Substitutions in an antibody Fv modelled against a Cetobacterium winged helix-turn-helix transcriptional regulator

The starting design was an antibody Fv that lay across strands, loops and helices of this regulator, with both chains in contact.

Target sequence: MIEVRYPFEMTFKIFKRKWSVLIIWELNQKKMRLSELGRILEGCNEKVLIETLDSLIEYDIVKKRCNNGYPKYVEYSLTTLGKMIVPILKEADDFGKKYIENLVSDL

Starting design: VH: EVQLVESGGGLVQPGGSLRLSCAASGFTVSDYGIHWVRQAPGKGLEWVGAISPRSGIINYADSVKGRFTISADTSKNTAYLQMNSLRAEDTAVYYCARNGGDDDDDWFAYWGQGTLVTVSS VL: DIQMTQSPSSLSASVGDRVTITCRASQVILFQLAWYQQKPGKAPKLLIYAAILLESGVPSRFSGSGSGTDFTLTISSLQPEDFATYYCQQSRSSTWTFGQGTKVEIK

Co-folded model of the target and the binder:
Amino acid sequence: MIEVRYPFEMTFKIFKRKWSVLIIWELNQKKMRLSELGRILEGCNEKVLIETLDSLIEYDIVKKRCNNGYPKYVEYSLTTLGKMIVPILKEADDFGKKYIENLVSDL
Amino acid sequence: EVQLVESGGGLVQPGGSLRLSCAASGFTVSDYGIHWVRQAPGKGLEWVGAISPRSGIINYADSVKGRFTISADTSKNTAYLQMNSLRAEDTAVYYCARNGGDDDDDWFAYWGQGTLVTVSS
Amino acid sequence: DIQMTQSPSSLSASVGDRVTITCRASQVILFQLAWYQQKPGKAPKLLIYAAILLESGVPSRFSGSGSGTDFTLTISSLQPEDFATYYCQQSRSSTWTFGQGTKVEIK
């Protein structure tokens, strides 16, 4: 059982890893293989990428699908719950834009 | 309007073959997951297999793997279930189903009406 | 394969009753569970997805709860059109499975 004082704390636990939000953002565009995510997420080494994906899978935000035959194909996508995060991220992005505009306006 | 129409059911002898069709309208078949689900008379639902959207990755239930083949023809907007080496326990109504509003959804929001396959001597 | 076990196999109830149906997965499936309603001679109808989310057009008397391995479908006030068979379905693994069904009959 997960114990939090406020439900939004759970949301922040899901976002805790450095690359989690960016992975969710990119997977909203399309489902991807590991190599595609690695190319898009510059600076994220493969070990960190896998660990972050595994965390998101444990929270049921990302799902991993593979065929049950050969050749073996693996791809990642957002779950239904993961897609519910996307509007939250769009609002956070909008706030970030406004914050940046105010910071730059002093120049 | 999203619609799925199964056809090709009928009576076939054990060891025989049959091909079912799932004609789609209102969406492009390659953009969504197409699933086959069957229901033996008086019994519950059993997932048979699926072809994944865009990637075309195919998965089968263990009970049919090696005997059944799923495919799709985008020019005809139709998915197929080729059933070989049929057994009496394959007797069922066969449904095709599409996932919901997103191509990655794992739930069957749209169903056809079903086509009956009877495997008997 | 992940086995899905529904309880009870059947129940009798009156219009206005609160009805609960349970579904247990043999492995952890998180929120990767759906509920369907099926009437004789008809295709199944999606009611609940992601364990807890109500499908569009489904009456609010239907609700889903649970996560992990133990799930419940609740009908808060049974209506005449609700007499049907109900199935749960998991999508956690690469091979999907249904519960055996629960028949809800008029008392």

Numbering runs sequentially along each chain rather than by an antibody convention. Heavy-chain CDR-H2 sat against the target's Asn67, Asn68, Tyr73 and Glu75, while the acidic CDR-H3 paired with target Lys63, Arg65 and Lys83. The light chain covered target Asp60, Thr80 and Leu81. All structures and effects on affinity were inferred from computational predictions, not measured.

1. The first variant combined heavy-chain D105I/D106Y with light-chain L30F/S94H. The two aspartates had formed salt bridges, Asp105 with target Lys83 and Asp106 with target Lys63 and Arg65. Leu30 had rested on target Asp60, and Ser94 had grazed target Cys66 and Asn68. Predicted affinity decreased sharply, and no reliable binding pose emerged. Removing two carboxylates from a basic surface was a plausible cause, although neither change was tested alone.

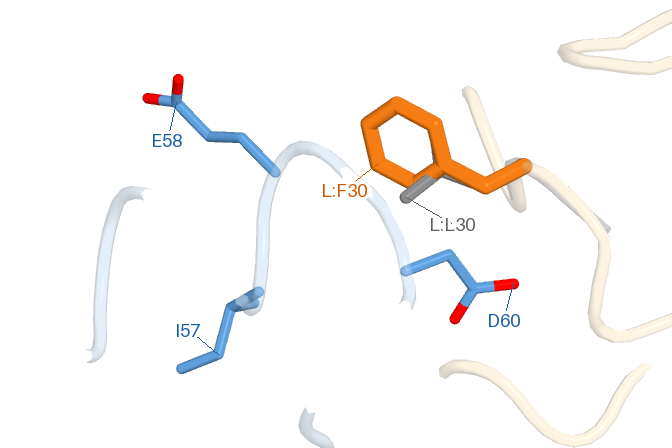
Light-chain L30F laid onto the earlier pose beside target Ile57, Glu58 and Asp60, with the old side chain gray, the new one orange and target residues blue. Throughout, dashed lines are the polar contacts of just the one model drawn; the description keeps to bonds found in a majority of the models.

2. Light-chain L30Y/F31N changed two CDR-L1 residues that lay against target Asp60. Phe31 had also hydrogen-bonded to it through the backbone and packed against target Leu81. A large decrease in predicted affinity followed, and the complex could not be modelled with confidence. Asparagine may have covered Leu81 poorly, or tyrosine may have crowded Asp60.

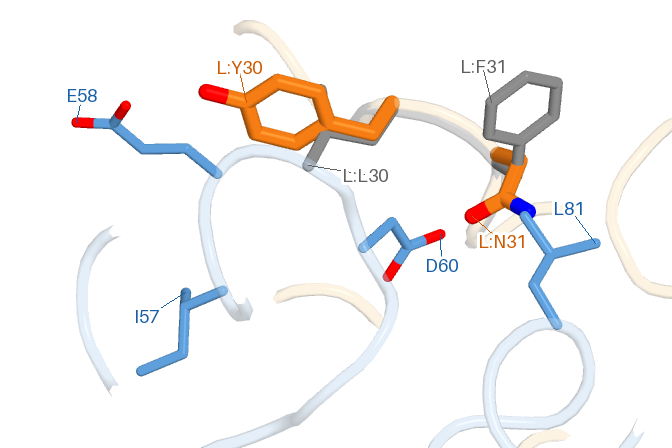
Light-chain L30Y/F31N laid onto the earlier pose, with target Ile57, Glu58, Asp60 and Leu81.

3. Heavy-chain S55E/I58T altered CDR-H2, where Ser55 had hydrogen-bonded to target Glu75 and Ile58 had only brushed target Asn67 and Asn68. Predicted affinity decreased, and the pose became uncertain. A new carboxylate may have been repelled by Glu75, though the threonine could also have contributed.

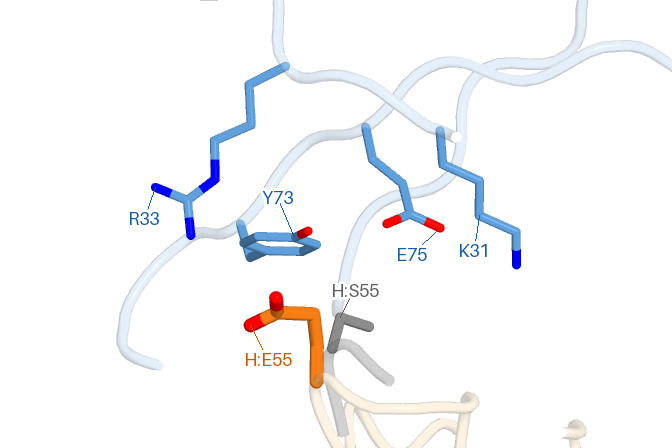
Heavy-chain S55E with target Lys31, Arg33, Tyr73 and Glu75.

4. Heavy-chain D103K reversed the charge of a CDR-H3 residue with no stable target contact. Predicted affinity was essentially unchanged, and the starting design remained the running best. The lysine also found no partner, suggesting that charge mattered little at this position.

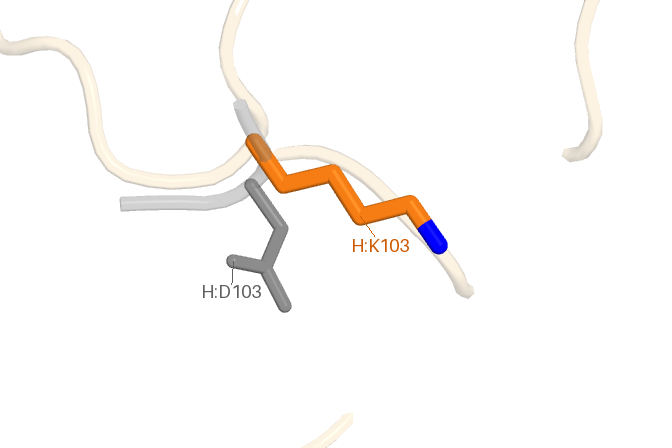
Heavy-chain D103K, with no target residue near enough to draw.

5. Heavy-chain G56A was paired with light-chain S94E. Gly56 had made no lasting contact, and Ser94, in CDR-L3, had lightly touched target Cys66 and Asn68. Predicted affinity increased, making this variant the running best. The longer Glu94 packed against Cys66, while Ala56 stayed off the target. The added reach may have helped, but so might alanine's stiffening of CDR-H2. In this model, heavy-chain Ser55 no longer held target Glu75, and heavy-chain Ile57 had a broader footprint.

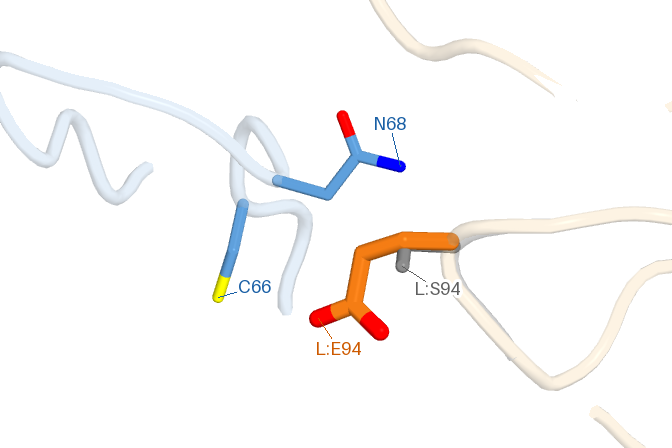
Light-chain S94E with target Cys66 and Asn68.

6. Heavy-chain S55G removed a side chain that by now had no consistent partner. Predicted affinity held level, and the substitution was not kept. Gly55 made no contact either, so the hydroxyl appeared dispensable. Elsewhere, heavy-chain Tyr60 and Lys65 each lost a contact with target Asn68, and light-chain Phe31 stopped packing on target Asp60, at no evident cost.

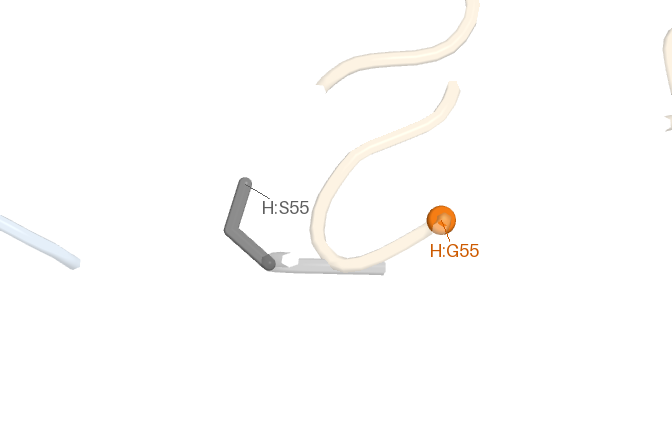
Heavy-chain S55G, with the old binder laid onto the new pose and no target residue near enough to draw.

7. Heavy-chain S55M/I57W/D106I was combined with light-chain Q32W. Ser55 had been free of the target, whereas Ile57 had nestled against target Arg65, Cys66, Asn67, Tyr73 and Glu75. Asp106 had formed a salt bridge with target Lys63, and Gln32 a hydrogen bond with target Asp60. The result was a steep decrease in predicted affinity, without a dependable pose. Two polar pairings were given up and two bulky rings added, any of which might have been responsible.

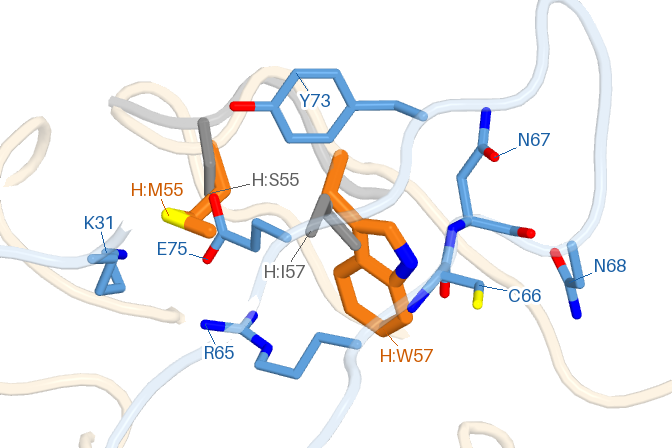
Heavy-chain I57W/S55M laid onto the earlier pose, with target residues including Arg65, Cys66, Asn67, Tyr73 and Glu75.

8. Heavy-chain N59F replaced a CDR-H2 asparagine that had hydrogen-bonded to the backbone of target Cys66 and Asn68 and packed against target Asn67 and Asn68. This single substitution greatly decreased predicted affinity and left the pose unresolved. A phenyl ring cannot reproduce an amide's hydrogen bonds, and it was probably too large to sit so close to the target's main chain.

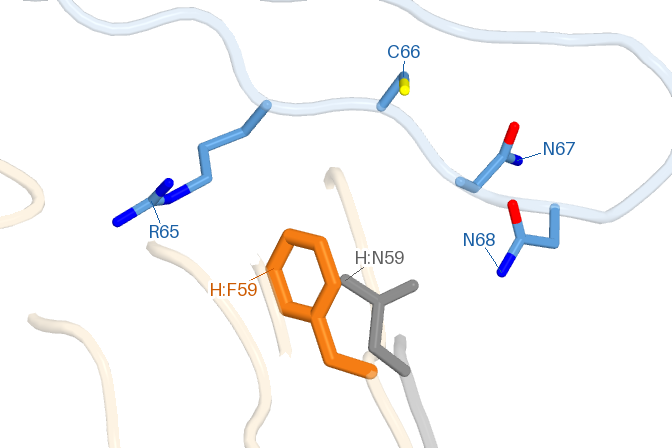
Heavy-chain N59F with target Arg65, Cys66, Asn67 and Asn68.

9. Heavy-chain S55N/I57V changed the non-contacting Ser55 and shortened Ile57, which had lain between the target's Arg65–Asn67 stretch and its Tyr73 and Glu75. Predicted affinity decreased markedly, and no convincing pose was found. Valine may have underfilled a site that tryptophan overfilled in variant 7. Position 55 changed in both variants, however, so this reading remained tentative.

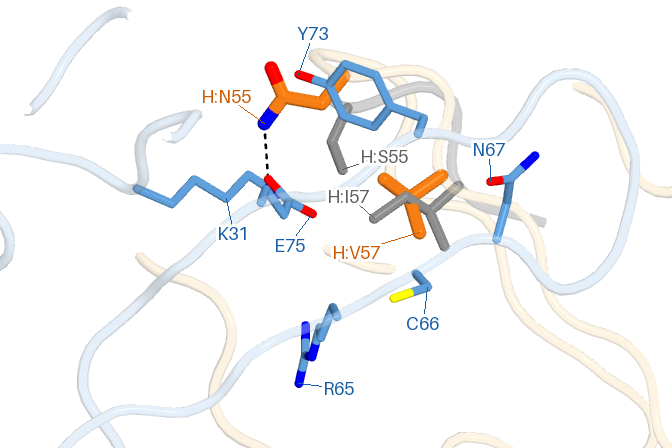
Heavy-chain I57V/S55N with target residues including Arg65, Cys66, Asn67, Tyr73 and Glu75.

10. Light-chain I52F enlarged a CDR-L2 residue that had not engaged the target. An increase in predicted affinity made this the running best. Phe52 reached Leu81 on a target helix, probably burying hydrophobic surface that the shorter isoleucine had missed.

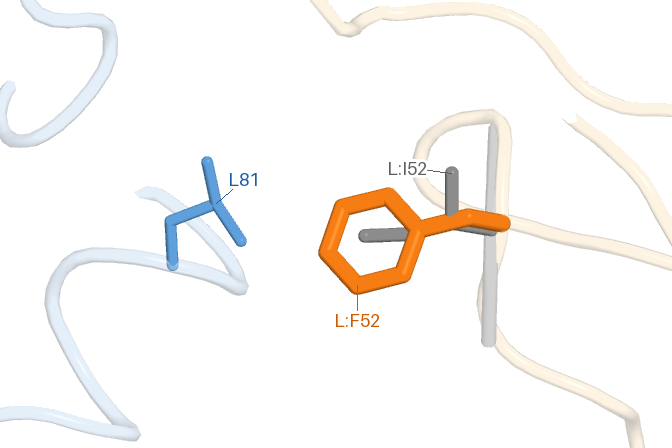
Light-chain I52F with target Leu81.

11. Heavy-chain D104T replaced a CDR-H3 aspartate that formed a salt bridge with target Lys31 in the running best. Predicted affinity stayed about the same, and the variant was set aside. Thr104 made a backbone hydrogen bond with target Lys63, packed against target Ser77 and hydrogen-bonded to target Lys83. With small shifts nearby, these contacts seemed to offset the lost charge pair.

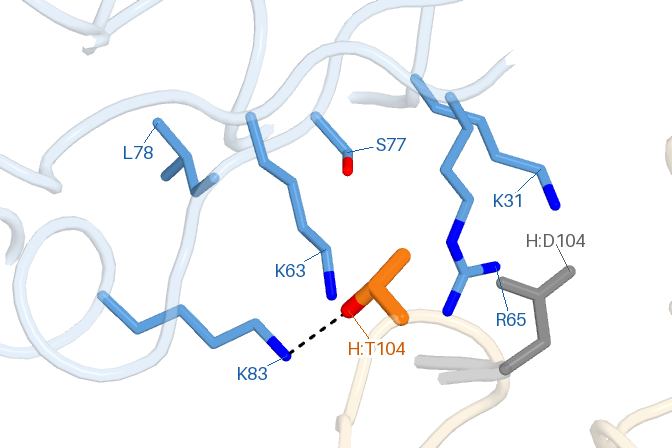
Heavy-chain D104T with target Lys31, Lys63, Arg65, Ser77, Leu78 and Lys83.

12. Heavy-chain P53T exchanged a CDR-H2 proline that had no persistent contact. Here predicted affinity decreased. Thr53 made no contact either, while heavy-chain Ile57 slipped off target Cys66 and heavy-chain Asp106 gained packing against target Lys63. The same shifts had been harmless in variant 11, so the contacts did not explain the result.

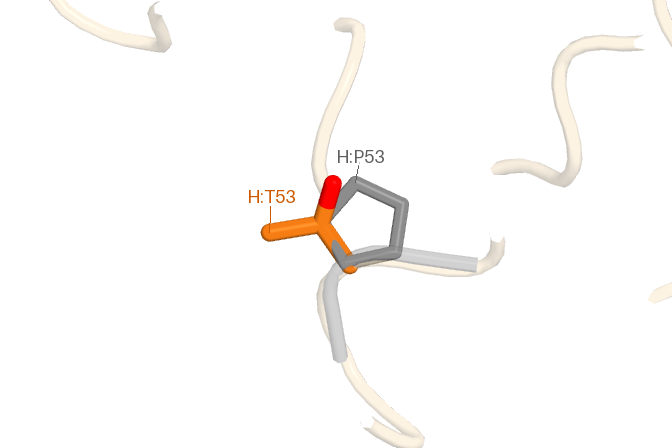
Heavy-chain P53T, with no target residue near enough to draw.

13. Light-chain R92H replaced a CDR-L3 arginine that had just skimmed the target's Ile57. No appreciable change in affinity was predicted, and the substitution was not retained. His92 had no regular partner, suggesting that the arginine's glancing contact had added little.

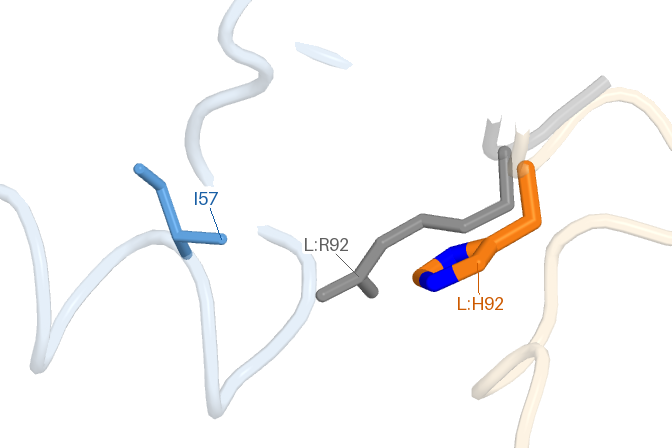
Light-chain R92H with target Ile57.

14. Heavy-chain P53T/R54G/D104T was joined with light-chain R92H. Pro53 and Arg54 had stood clear of the target, Asp104 had paired with target Lys31, and Arg92 had grazed target Ile57. Predicted affinity increased, and all four were carried into the running best. Thr53 and Thr104 made backbone hydrogen bonds with target Lys31 and Arg65, respectively. Gly54 made no contact, and His92 brushed target Lys63. Three of these substitutions had been neutral or unfavorable alone. Glycine may have let CDR-H2 settle closer or relieved repulsion from Lys31, but R54G was never isolated, so the gain belonged to the combination.

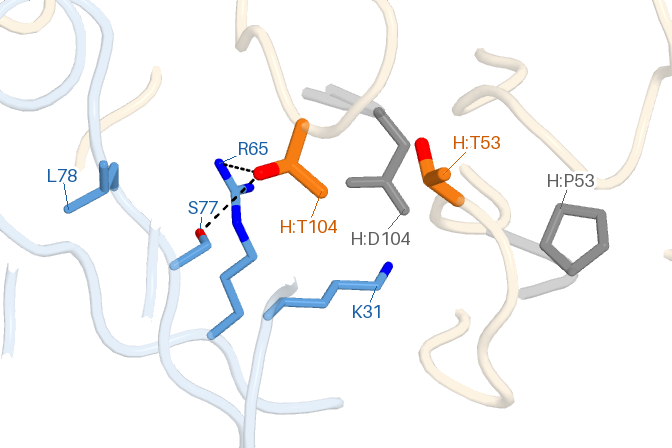
Heavy-chain D104T/P53T with target Lys31, Arg65, Ser77 and Leu78.

15. Heavy-chain W107F was paired with light-chain L53Q. Trp107, in CDR-H3, had hydrogen-bonded to target Thr80, and Leu53, in CDR-L2, had packed against target Met84. Predicted affinity decreased by a wide margin. Phe107, lacking the indole NH, only grazed Thr80, and heavy-chain Thr104 lost its bond to target Arg65. Gln53 still lay against Met84, though a polar amide probably suited methionine less well. Either substitution could have caused the decrease.

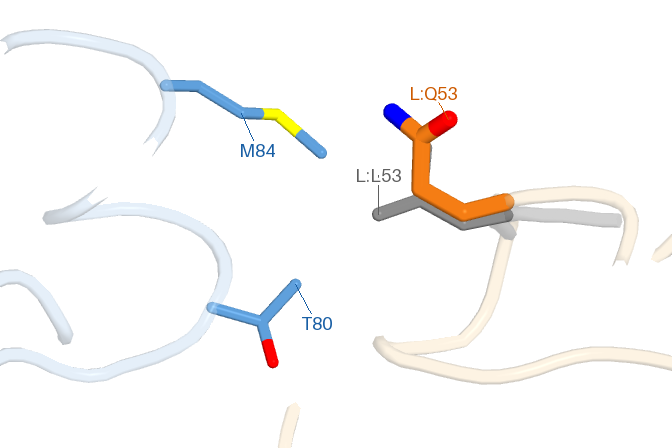
Light-chain L53Q with target Thr80 and Met84.

The best design overall was variant 14, carrying heavy-chain P53T/R54G/G56A/D104T and light-chain I52F/R92H/S94E. Its interface was modelled with confidence, and its predicted affinity was far above that of the starting design.

Final design: VH: EVQLVESGGGLVQPGGSLRLSCAASGFTVSDYGIHWVRQAPGKGLEWVGAISTGSAIINYADSVKGRFTISADTSKNTAYLQMNSLRAEDTAVYYCARNGGDDTDDWFAYWGQGTLVTVSS VL: DIQMTQSPSSLSASVGDRVTITCRASQVILFQLAWYQQKPGKAPKLLIYAAFLLESGVPSRFSGSGSGTDFTLTISSLQPEDFATYYCQQSHSETWTFGQGTKVEIK

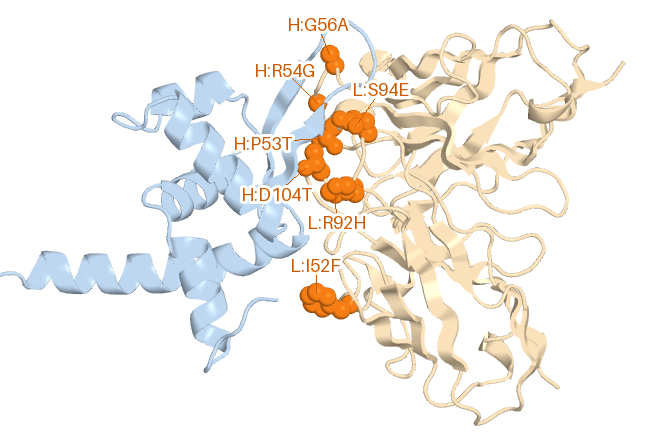
The final complex, with the target pale blue, the binder pale orange and side chains that differ from the start as orange spheres.

The predictions favored a binder that matched three regions of this target. Along the target's Arg65–Asn68 stretch, they favored a hydrogen-bonding amide at heavy-chain 59 and, less certainly, isoleucine at heavy-chain 57 and glutamate at light-chain 94. Opposite target Lys63, Arg65 and Lys83, the best models kept carboxylates at heavy-chain 105 and 106. On the helical face, they favored hydrophobic cover for target Leu81 and Met84 from light-chain Phe31, Phe52 and Leu53. Hydrogen bonds from heavy-chain Trp107 to target Thr80 and from light-chain Gln32 to target Asp60 completed that face.

The predictions argued against replacing polar anchors with bulky hydrophobic residues, most clearly at heavy-chain 59, and more tentatively against an acid near target Glu75 or resizing heavy-chain Ile57. Heavy-chain 103 and 104 and light-chain 92 tolerated the substitutions tried, whereas threonine at heavy-chain 53 was favored only in combination. The one gain traceable to a single substitution came from extending a previously idle side chain onto target Leu81.